# Reading a nanobody interface with a Ruminobacter UPF0235 protein

The target was the UPF0235 protein SAMN02910344_00440 from Ruminobacter.

Target sequence: MEPLVVKDGRIIINVTVVPKSSRDSIVGILGDTVKVAVTAPPVDGKANAYVCKFLAGEFKTAKSNVSILKGETSKHKTIEIKDFRNVPALLKVYVDKSE

Starting nanobody, numbered sequentially along the chain: EVQLLESGGGLVQPGGSLRLSCAASGFIGRFSFLSWVRQAPGKGPEWVSGIFLFDGDTYYADSVQGRFTISRDNSKNTLYLQMNSLRAEDTAVYYCARMRMYYDGNTPAGYEFVSRGQGTLVTVSS

Computed backbone of the complex, before any changes:
Amino acid sequence: MEPLVVKDGRIIINVTVVPKSSRDSIVGILGDTVKVAVTAPPVDGKANAYVCKFLAGEFKTAKSNVSILKGETSKHKTIEIKDFRNVPALLKVYVDKSE
Amino acid sequence: EVQLLESGGGLVQPGGSLRLSCAASGFIGRFSFLSWVRQAPGKGPEWVSGIFLFDGDTYYADSVQGRFTISRDNSKNTLYLQMNSLRAEDTAVYYCARMRMYYDGNTPAGYEFVSRGQGTLVTVSS
């Protein structure tokens, strides 16, 4: 499984979220997921809101265009990103492959 | 299948400038990474510069940073390499290539060719 694919013009990305980190970052590729560190605590919607906001910034899209499709209560999440204008460097190969 | 056709090579003196063109025909996806790769006589290929078509991010090998500029004309499906302050060591056959680029952080770390053209010769000599 690829950690990121493009479907119908949208990015579908599988992430492993690490909360309570020292800073927000895309850490790397971990198997079939993208490891995403966030500073938010691991309390219900807080980590989710942080992850979506962080990814919106990285992909240069509105926060409302980033939504969790699966795994709202899990560190393993499937996230949809719409109307993006940027792809982080380490992920560029995966959007290329998905085309 | 994409076809890539380089042009603009020639003989130029050290310190001179040259602009290479790469005309692309056929399908080029919006997430393609296009590059210039050069091969000097008796040496292996050396990646020179690349552009990610989706967002226009550009990348350069250390050996050409600040002297070469990659660009694209979206309306004509053409890739360019502006080469300034040319040196003898820039002498090579220059290839336009469609490739997949792998990164370590924000730094290119490896690549795979998908396709490339036949090349255009650049000779930098007095």

All structures and binding outcomes described here were predicted by computation, and none was measured.

## CDR1 and CDR2 along the target's C-terminal region

The mutation R30→N, in the binder's CDR1, likely disfavored complex formation in the prediction, so the starting design remained the baseline. Both arginine and asparagine made a backbone hydrogen bond to target E99, and the contacts did not explain the decline.

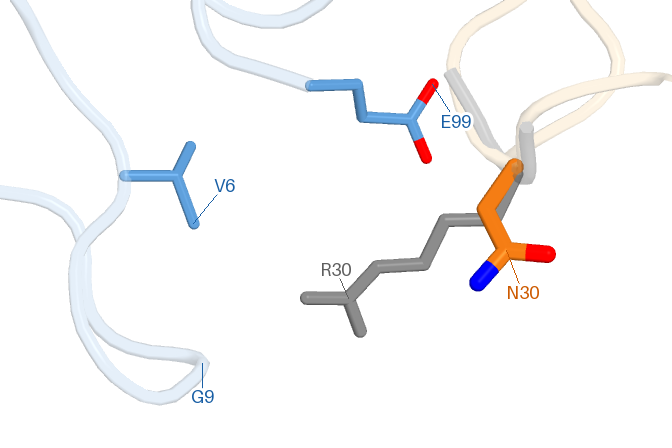
Binder R30→N near target V6, G9 and E99, with the old side chain in gray, the new one in orange and target residues in blue. Dashes in these pictures mark polar contacts in a single prediction; the description keeps to bonds found in a majority of the models.

According to the prediction, F52→E in CDR2 made the binder far worse at holding the target. F52 had rested against target V87 and K92, whereas the variant could not be placed reliably. Valine and the hydrocarbon stem of lysine both suit a nonpolar ring. Putting a carboxylate there probably cost more in lost packing and hydration than the nearby positive charge could repay.

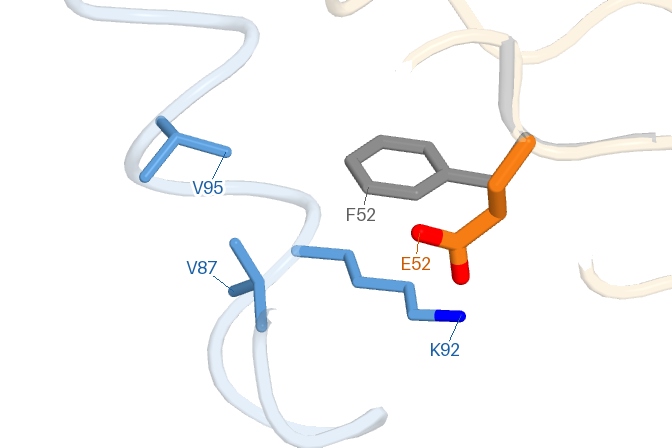
Binder F52→E, laid onto the baseline pose, with target V87, K92 and V95.

Predicted affinity following D57→F, also in CDR2, turned out about unchanged. The aspartate had formed a salt bridge with target K92, which the phenylalanine only grazed, and binder F52 lost its contact with target V87. Why these losses cost so little was unclear. The mutation was not kept.

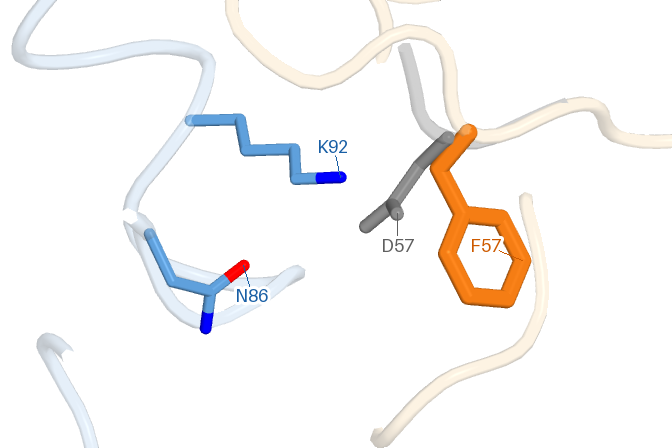
Binder D57→F beside target N86 and K92.

## CDR3 and CDR1 around target D96

R100→K in CDR3 was predicted to strongly disfavor complex formation. The arginine had lain against target V93 and K97 while forming a salt bridge with target D96, all on a helix. With lysine, no dependable binding arrangement emerged. Since the positive charge was preserved, the result suggested a need for arginine's reach or its flat guanidinium group, which can pack and donate hydrogen bonds at once.

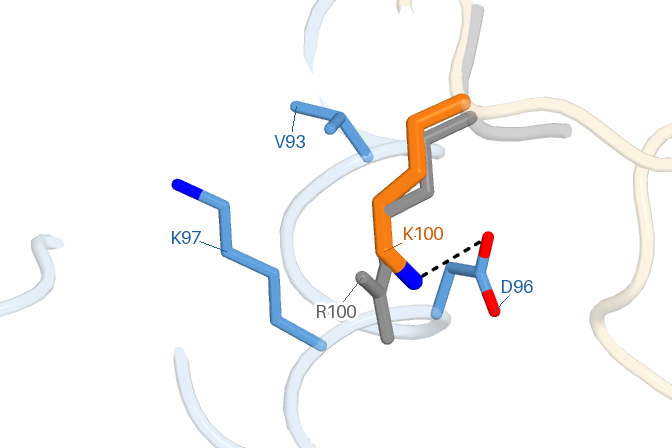
Binder R100→K with target V93, D96 and K97.

In the model, S32→D in CDR1 left the binder much less able to hold the target. The serine had no consistent target contact, yet its replacement left the whole docking geometry uncertain. Repulsion from nearby target D96 and E99, or a disturbed CDR1 shape, may have been responsible.

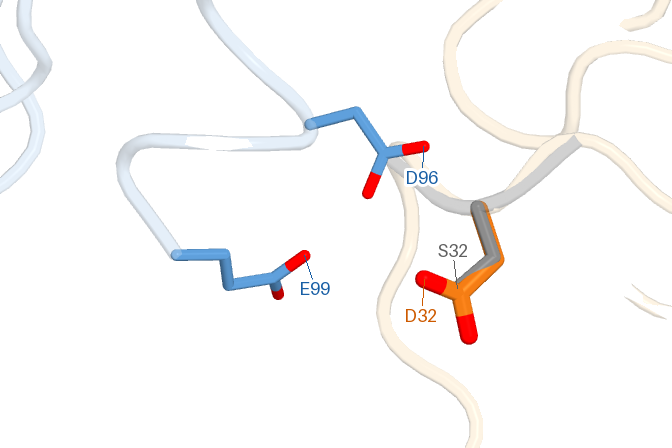
Binder S32→D, superimposed on the baseline pose, near target D96 and E99.

## CDR2 between the target's R85–V87 loop and K92

Computed affinity following D55→N in CDR2 turned out higher, and this variant became the baseline. The aspartate had paired with the charge of target K92. The asparagine instead made hydrogen bonds to target N86 and the backbone of target R85. Elsewhere, binder R30 lost its hydrogen bond to target E99, and binder D57 its salt bridge to target K92. An amide can donate hydrogen bonds as well as accept them, which plausibly suited this loop well enough to outweigh those losses.

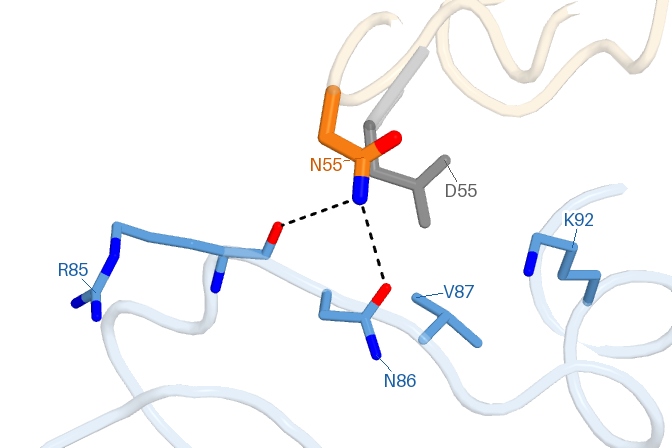
Binder D55→N among target R85, N86, V87 and K92.

On this baseline, F52→Y likely disfavored formation of the modelled complex. Tyrosine kept the contact with target K92 but gave up target V87. Binder F31 picked up that valine, and binder R30 regained its backbone bond to target E99. The added hydroxyl may have shifted the ring away from its preferred nonpolar seat.

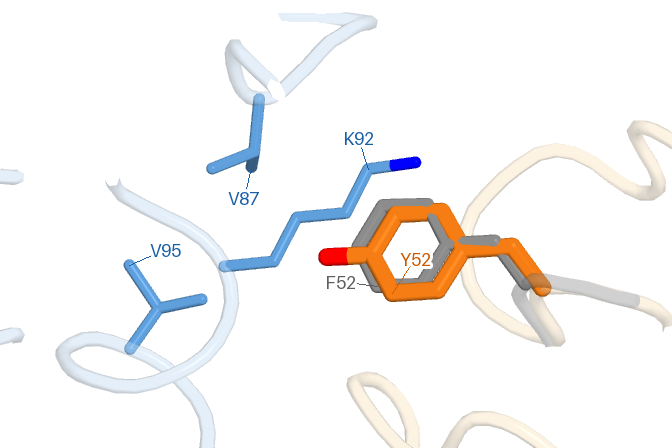
Binder F52→Y with target V87, K92 and V95.

The prediction for N55→E was a binder worse at holding the target. Glutamate replaced asparagine's hydrogen bonds with packing against target N86, a hydrogen bond to the backbone of target V87 and a salt bridge to target K92. The links from binder R30 to target E99 and from binder D57 to target K92 also returned. Despite this richer set of contacts, both acids had now fared worse than asparagine, suggesting that the site preferred a neutral hydrogen-bond donor.

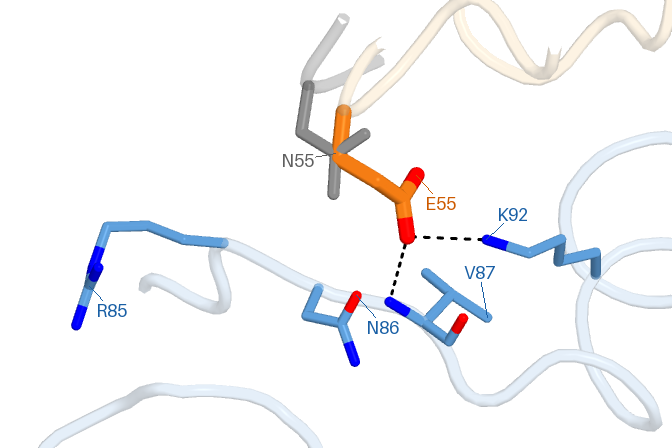
Binder N55→E among target R85, N86, V87 and K92.

## CDR3 on the target's helical surface

Modelled affinity following R100→V came out far lower. The arginine's packing on target V93 and K97 and its salt bridge to target D96 gave way to a complex with no trustworthy geometry. A short, branched, uncharged side chain presumably could neither span this surface nor satisfy its acid.

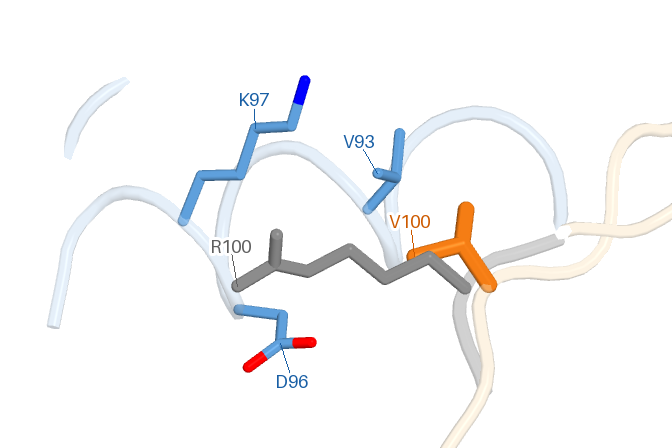
Binder R100→V, laid onto the baseline pose, with target V93, D96 and K97.

Y103→F was predicted to strongly favor complex formation, and it joined N55 in the baseline. Both rings lay against target A89 and L90, so the mutation removed a hydroxyl without changing partners. Across the interface, binder D57 and Y59 gained packing against target K92, and D57 recovered its salt bridge to that lysine, while binder F31 lost contact with target D96. Alanine and leucine side chains offer a hydroxyl no hydrogen bond, so phenylalanine probably matched this patch better and may have let CDR2 settle more closely.

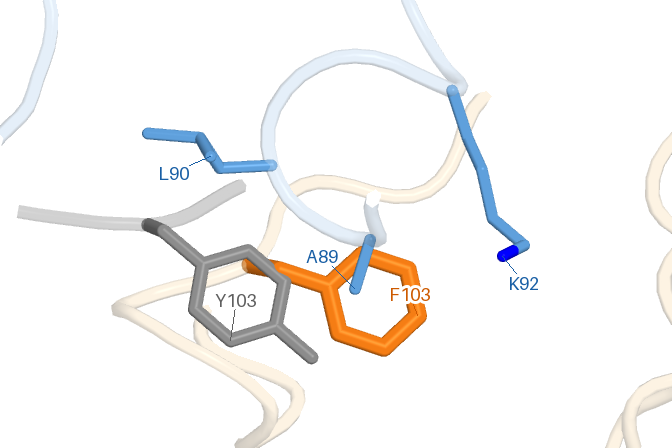
Binder Y103→F beside target A89, L90 and K92.

## The CDR2 aromatics around target K92

According to the prediction, F52→H made the binder much worse at holding the target. In the updated baseline, F52 touched target V95 as well as V87 and K92, but the histidine variant found no convincing placement. Its smaller, more polar ring was probably a poor match for the two valines.

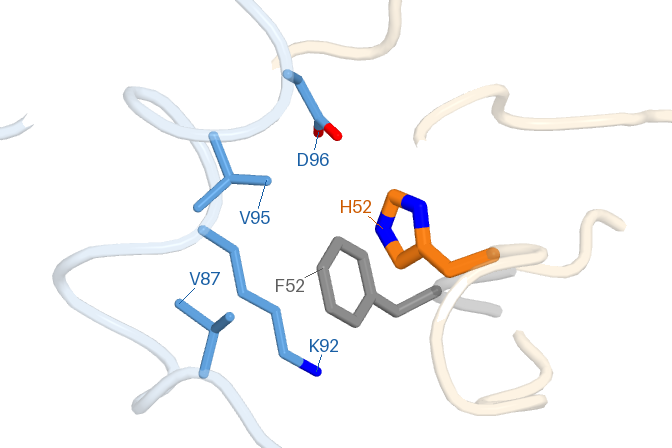
Binder F52→H with target V87, K92, V95 and D96.

Expected affinity following Y59→Q turned out lower. The tyrosine had both leaned on target K92 and hydrogen-bonded to it, whereas glutamine made no lasting target contact. Glutamine can form hydrogen bonds too, so the rigid ring seemed to matter, perhaps by supporting the lysine's stem while holding the hydroxyl in position.

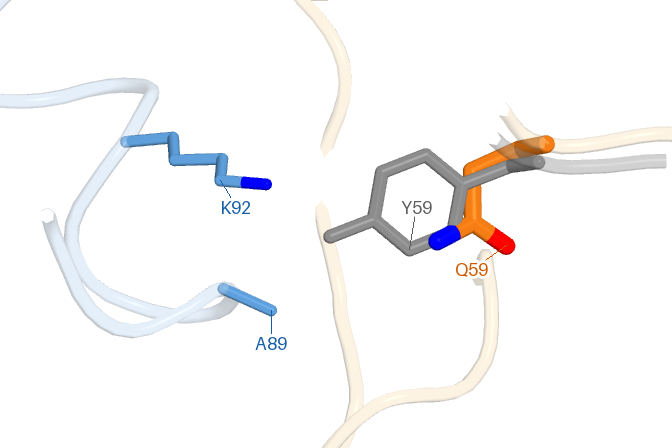
Binder Y59→Q near target A89 and K92.

F52→W likely disfavored complex formation in the model. Tryptophan retained target V87, K92 and V95, but other contacts shifted. Binder F31 traded target V6 for target D96, binder F54 lost target V87, and binder R100 lost target V93. Binder N55 regained a bond to the backbone of target R85 that this baseline lacked. The larger ring may have fitted only by nudging other hydrophobic contacts apart.

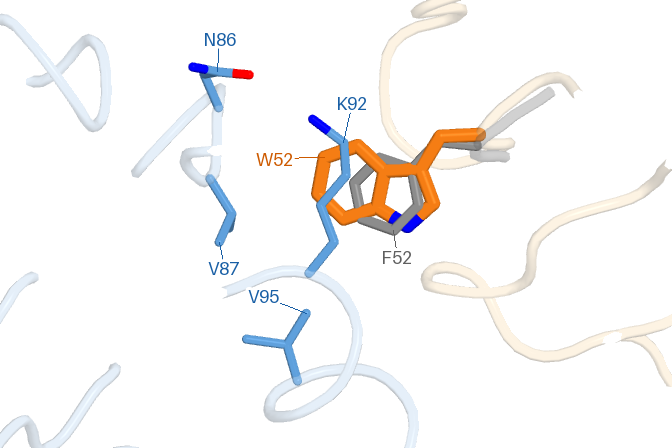
Binder F52→W with target N86, V87, K92 and V95.

## Charged side chains and CDR1 along the target's helix and tail

R100→Y in CDR3 was predicted to leave the binder far worse at holding the target. In this baseline the arginine lay on target V93 and K97 without its earlier salt bridge, yet tyrosine still gave no well-defined complex. Together with lysine and valine, this suggested that neither charge nor packing surface alone could replace arginine.

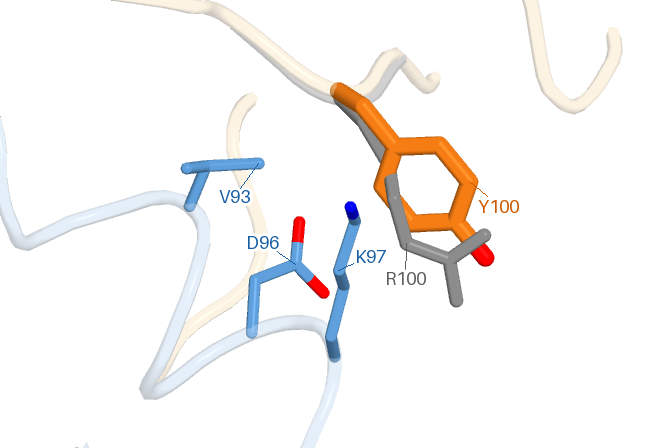
Binder R100→Y, superimposed on the baseline pose, with target V93, D96 and K97.

Predicted affinity following D57→Y in CDR2 was far lower. The aspartate had packed against target K92 and formed a salt bridge with it, and the variant could not be docked with confidence. The similar phenylalanine had been tolerated in the starting design, so either the hydroxyl mattered or the interface with N55 and F103 depended more on D57.

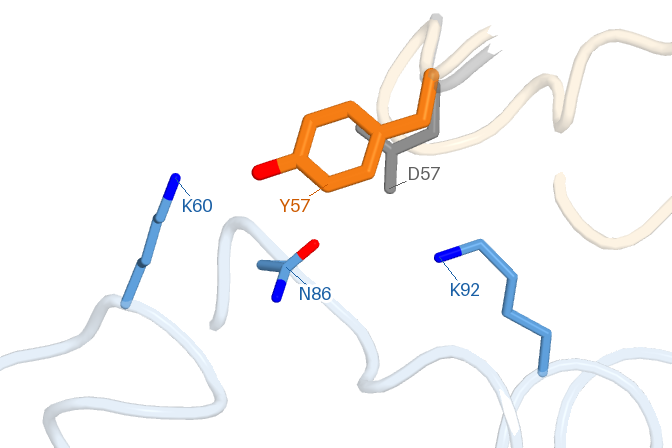
Binder D57→Y, laid onto the baseline pose, near target K60, N86 and K92.

F31→E in CDR1 was computed to strongly disfavor complex formation. The phenylalanine had nestled among target V6, F84, V95 and E99, and with glutamate the binder's position became uncertain. A carboxylate was probably doubly unsuitable, facing both a largely nonpolar patch and neighboring acids.

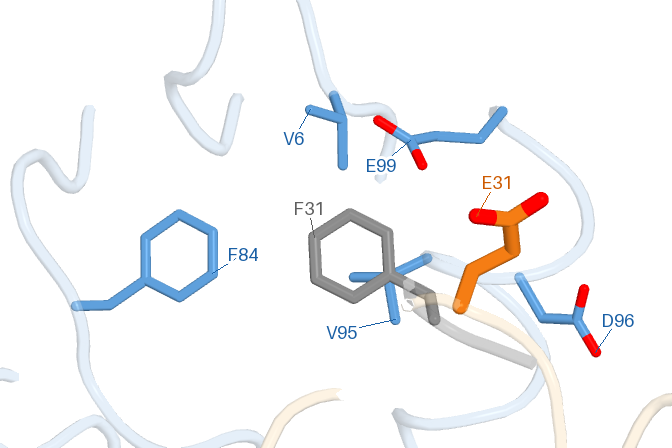
Binder F31→E, superimposed on the baseline pose, with target V6, F84, V95, D96 and E99.

In the prediction, D57→N in CDR2 made the binder much poorer at holding the target. The packing and salt bridge with target K92 gave way to an unresolved binding mode. Asparagine nearly preserves aspartate's shape, which pointed to lost charge as the cause and could also account for the tyrosine result. The same substitution had helped at binder position 55, where the amide found hydrogen-bond partners in the target loop.

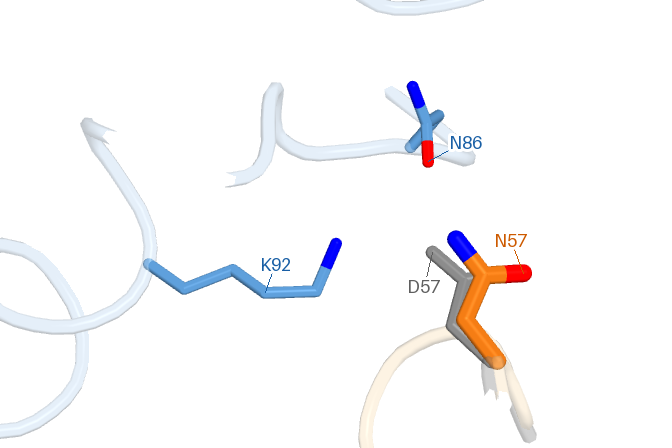
Binder D57→N, laid onto the baseline pose, beside target N86 and K92.

Computed affinity following F31→M in CDR1 also turned out far lower. No reliable arrangement replaced the ring's contacts with target V6, F84, V95 and E99. Methionine is nonpolar but slender and flexible, so this patch appeared to need the broad, rigid shape of phenylalanine as well as its hydrophobicity.

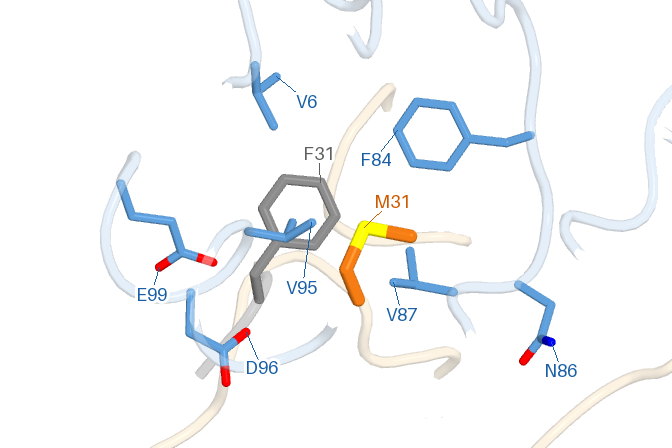
Binder F31→M among target residues including V6, F84, V95 and E99.

R30→Q likely left predicted complex formation about unaffected, and it was not kept. In this baseline the arginine formed a salt bridge with target E99, while glutamine made a backbone hydrogen bond to it. The charge therefore seemed dispensable. Asparagine had made the same kind of bond in the starting design and fared worse, a difference the contacts did not explain.

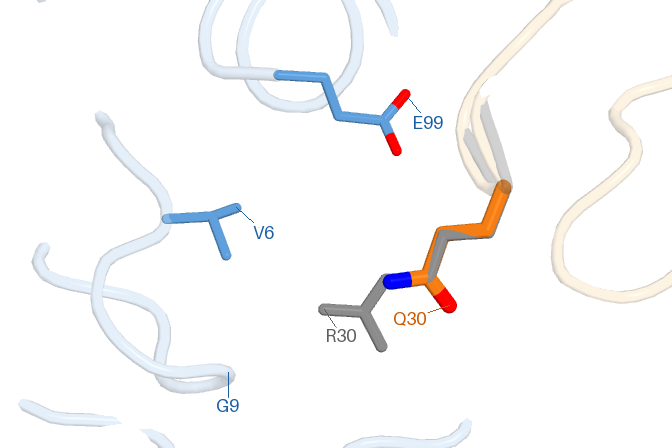
Binder R30→Q near target V6, G9 and E99.

## The whole interface

The best design overall carried D55→N and Y103→F. Its predicted binding was far better than that of the starting nanobody, and its interface was modelled with confidence.

Final sequence: EVQLLESGGGLVQPGGSLRLSCAASGFIGRFSFLSWVRQAPGKGPEWVSGIFLFNGDTYYADSVQGRFTISRDNSKNTLYLQMNSLRAEDTAVYYCARMRMYFDGNTPAGYEFVSRGQGTLVTVSS

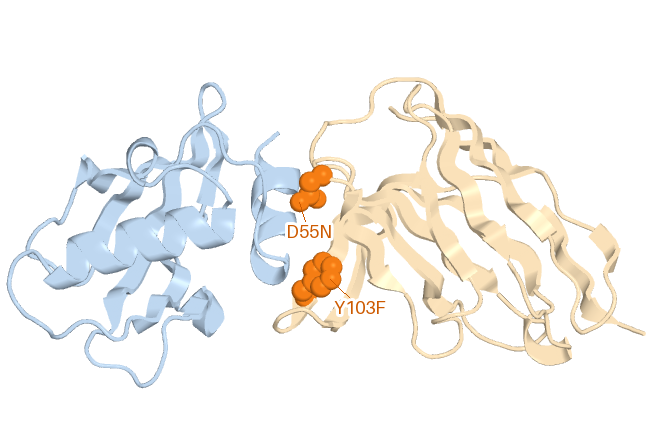
The final complex, with the target in pale blue, the binder in pale orange and the side chains from D55→N and Y103→F as orange spheres.

The predictions favored a binder that met this target's nonpolar patches with aromatic rings. Binder F31 covered target V6, F84 and V95, binder F52 covered target V87, K92 and V95, and binder F103 covered target A89 and L90. Phenylalanine outperformed every alternative tried at these positions. Binder F54 lay along the target's F84–V87 loop, binder Y102 touched target V93, and binder R98 formed a salt bridge with target D96, although none of these was varied.

Among the polar positions, the predictions preferred a neutral amide at binder 55, facing target N86, and an aspartate at binder 57 with a tyrosine at 59 to hold target K92. The preference for that aspartate appeared only in the improved background. Binder 100 called for arginine against target V93 and K97, while binder 30 accepted arginine or glutamine.

The binder changes to avoid, as predicted, were acids at 31, 32, 52 and 55, methionine at 31, a larger or more polar ring at 52, and a ring hydroxyl at 103. The predictions also weighed against asparagine at 30, removing the charge at 57 or the ring at 59 from the final interface, and replacing R100, even with lysine.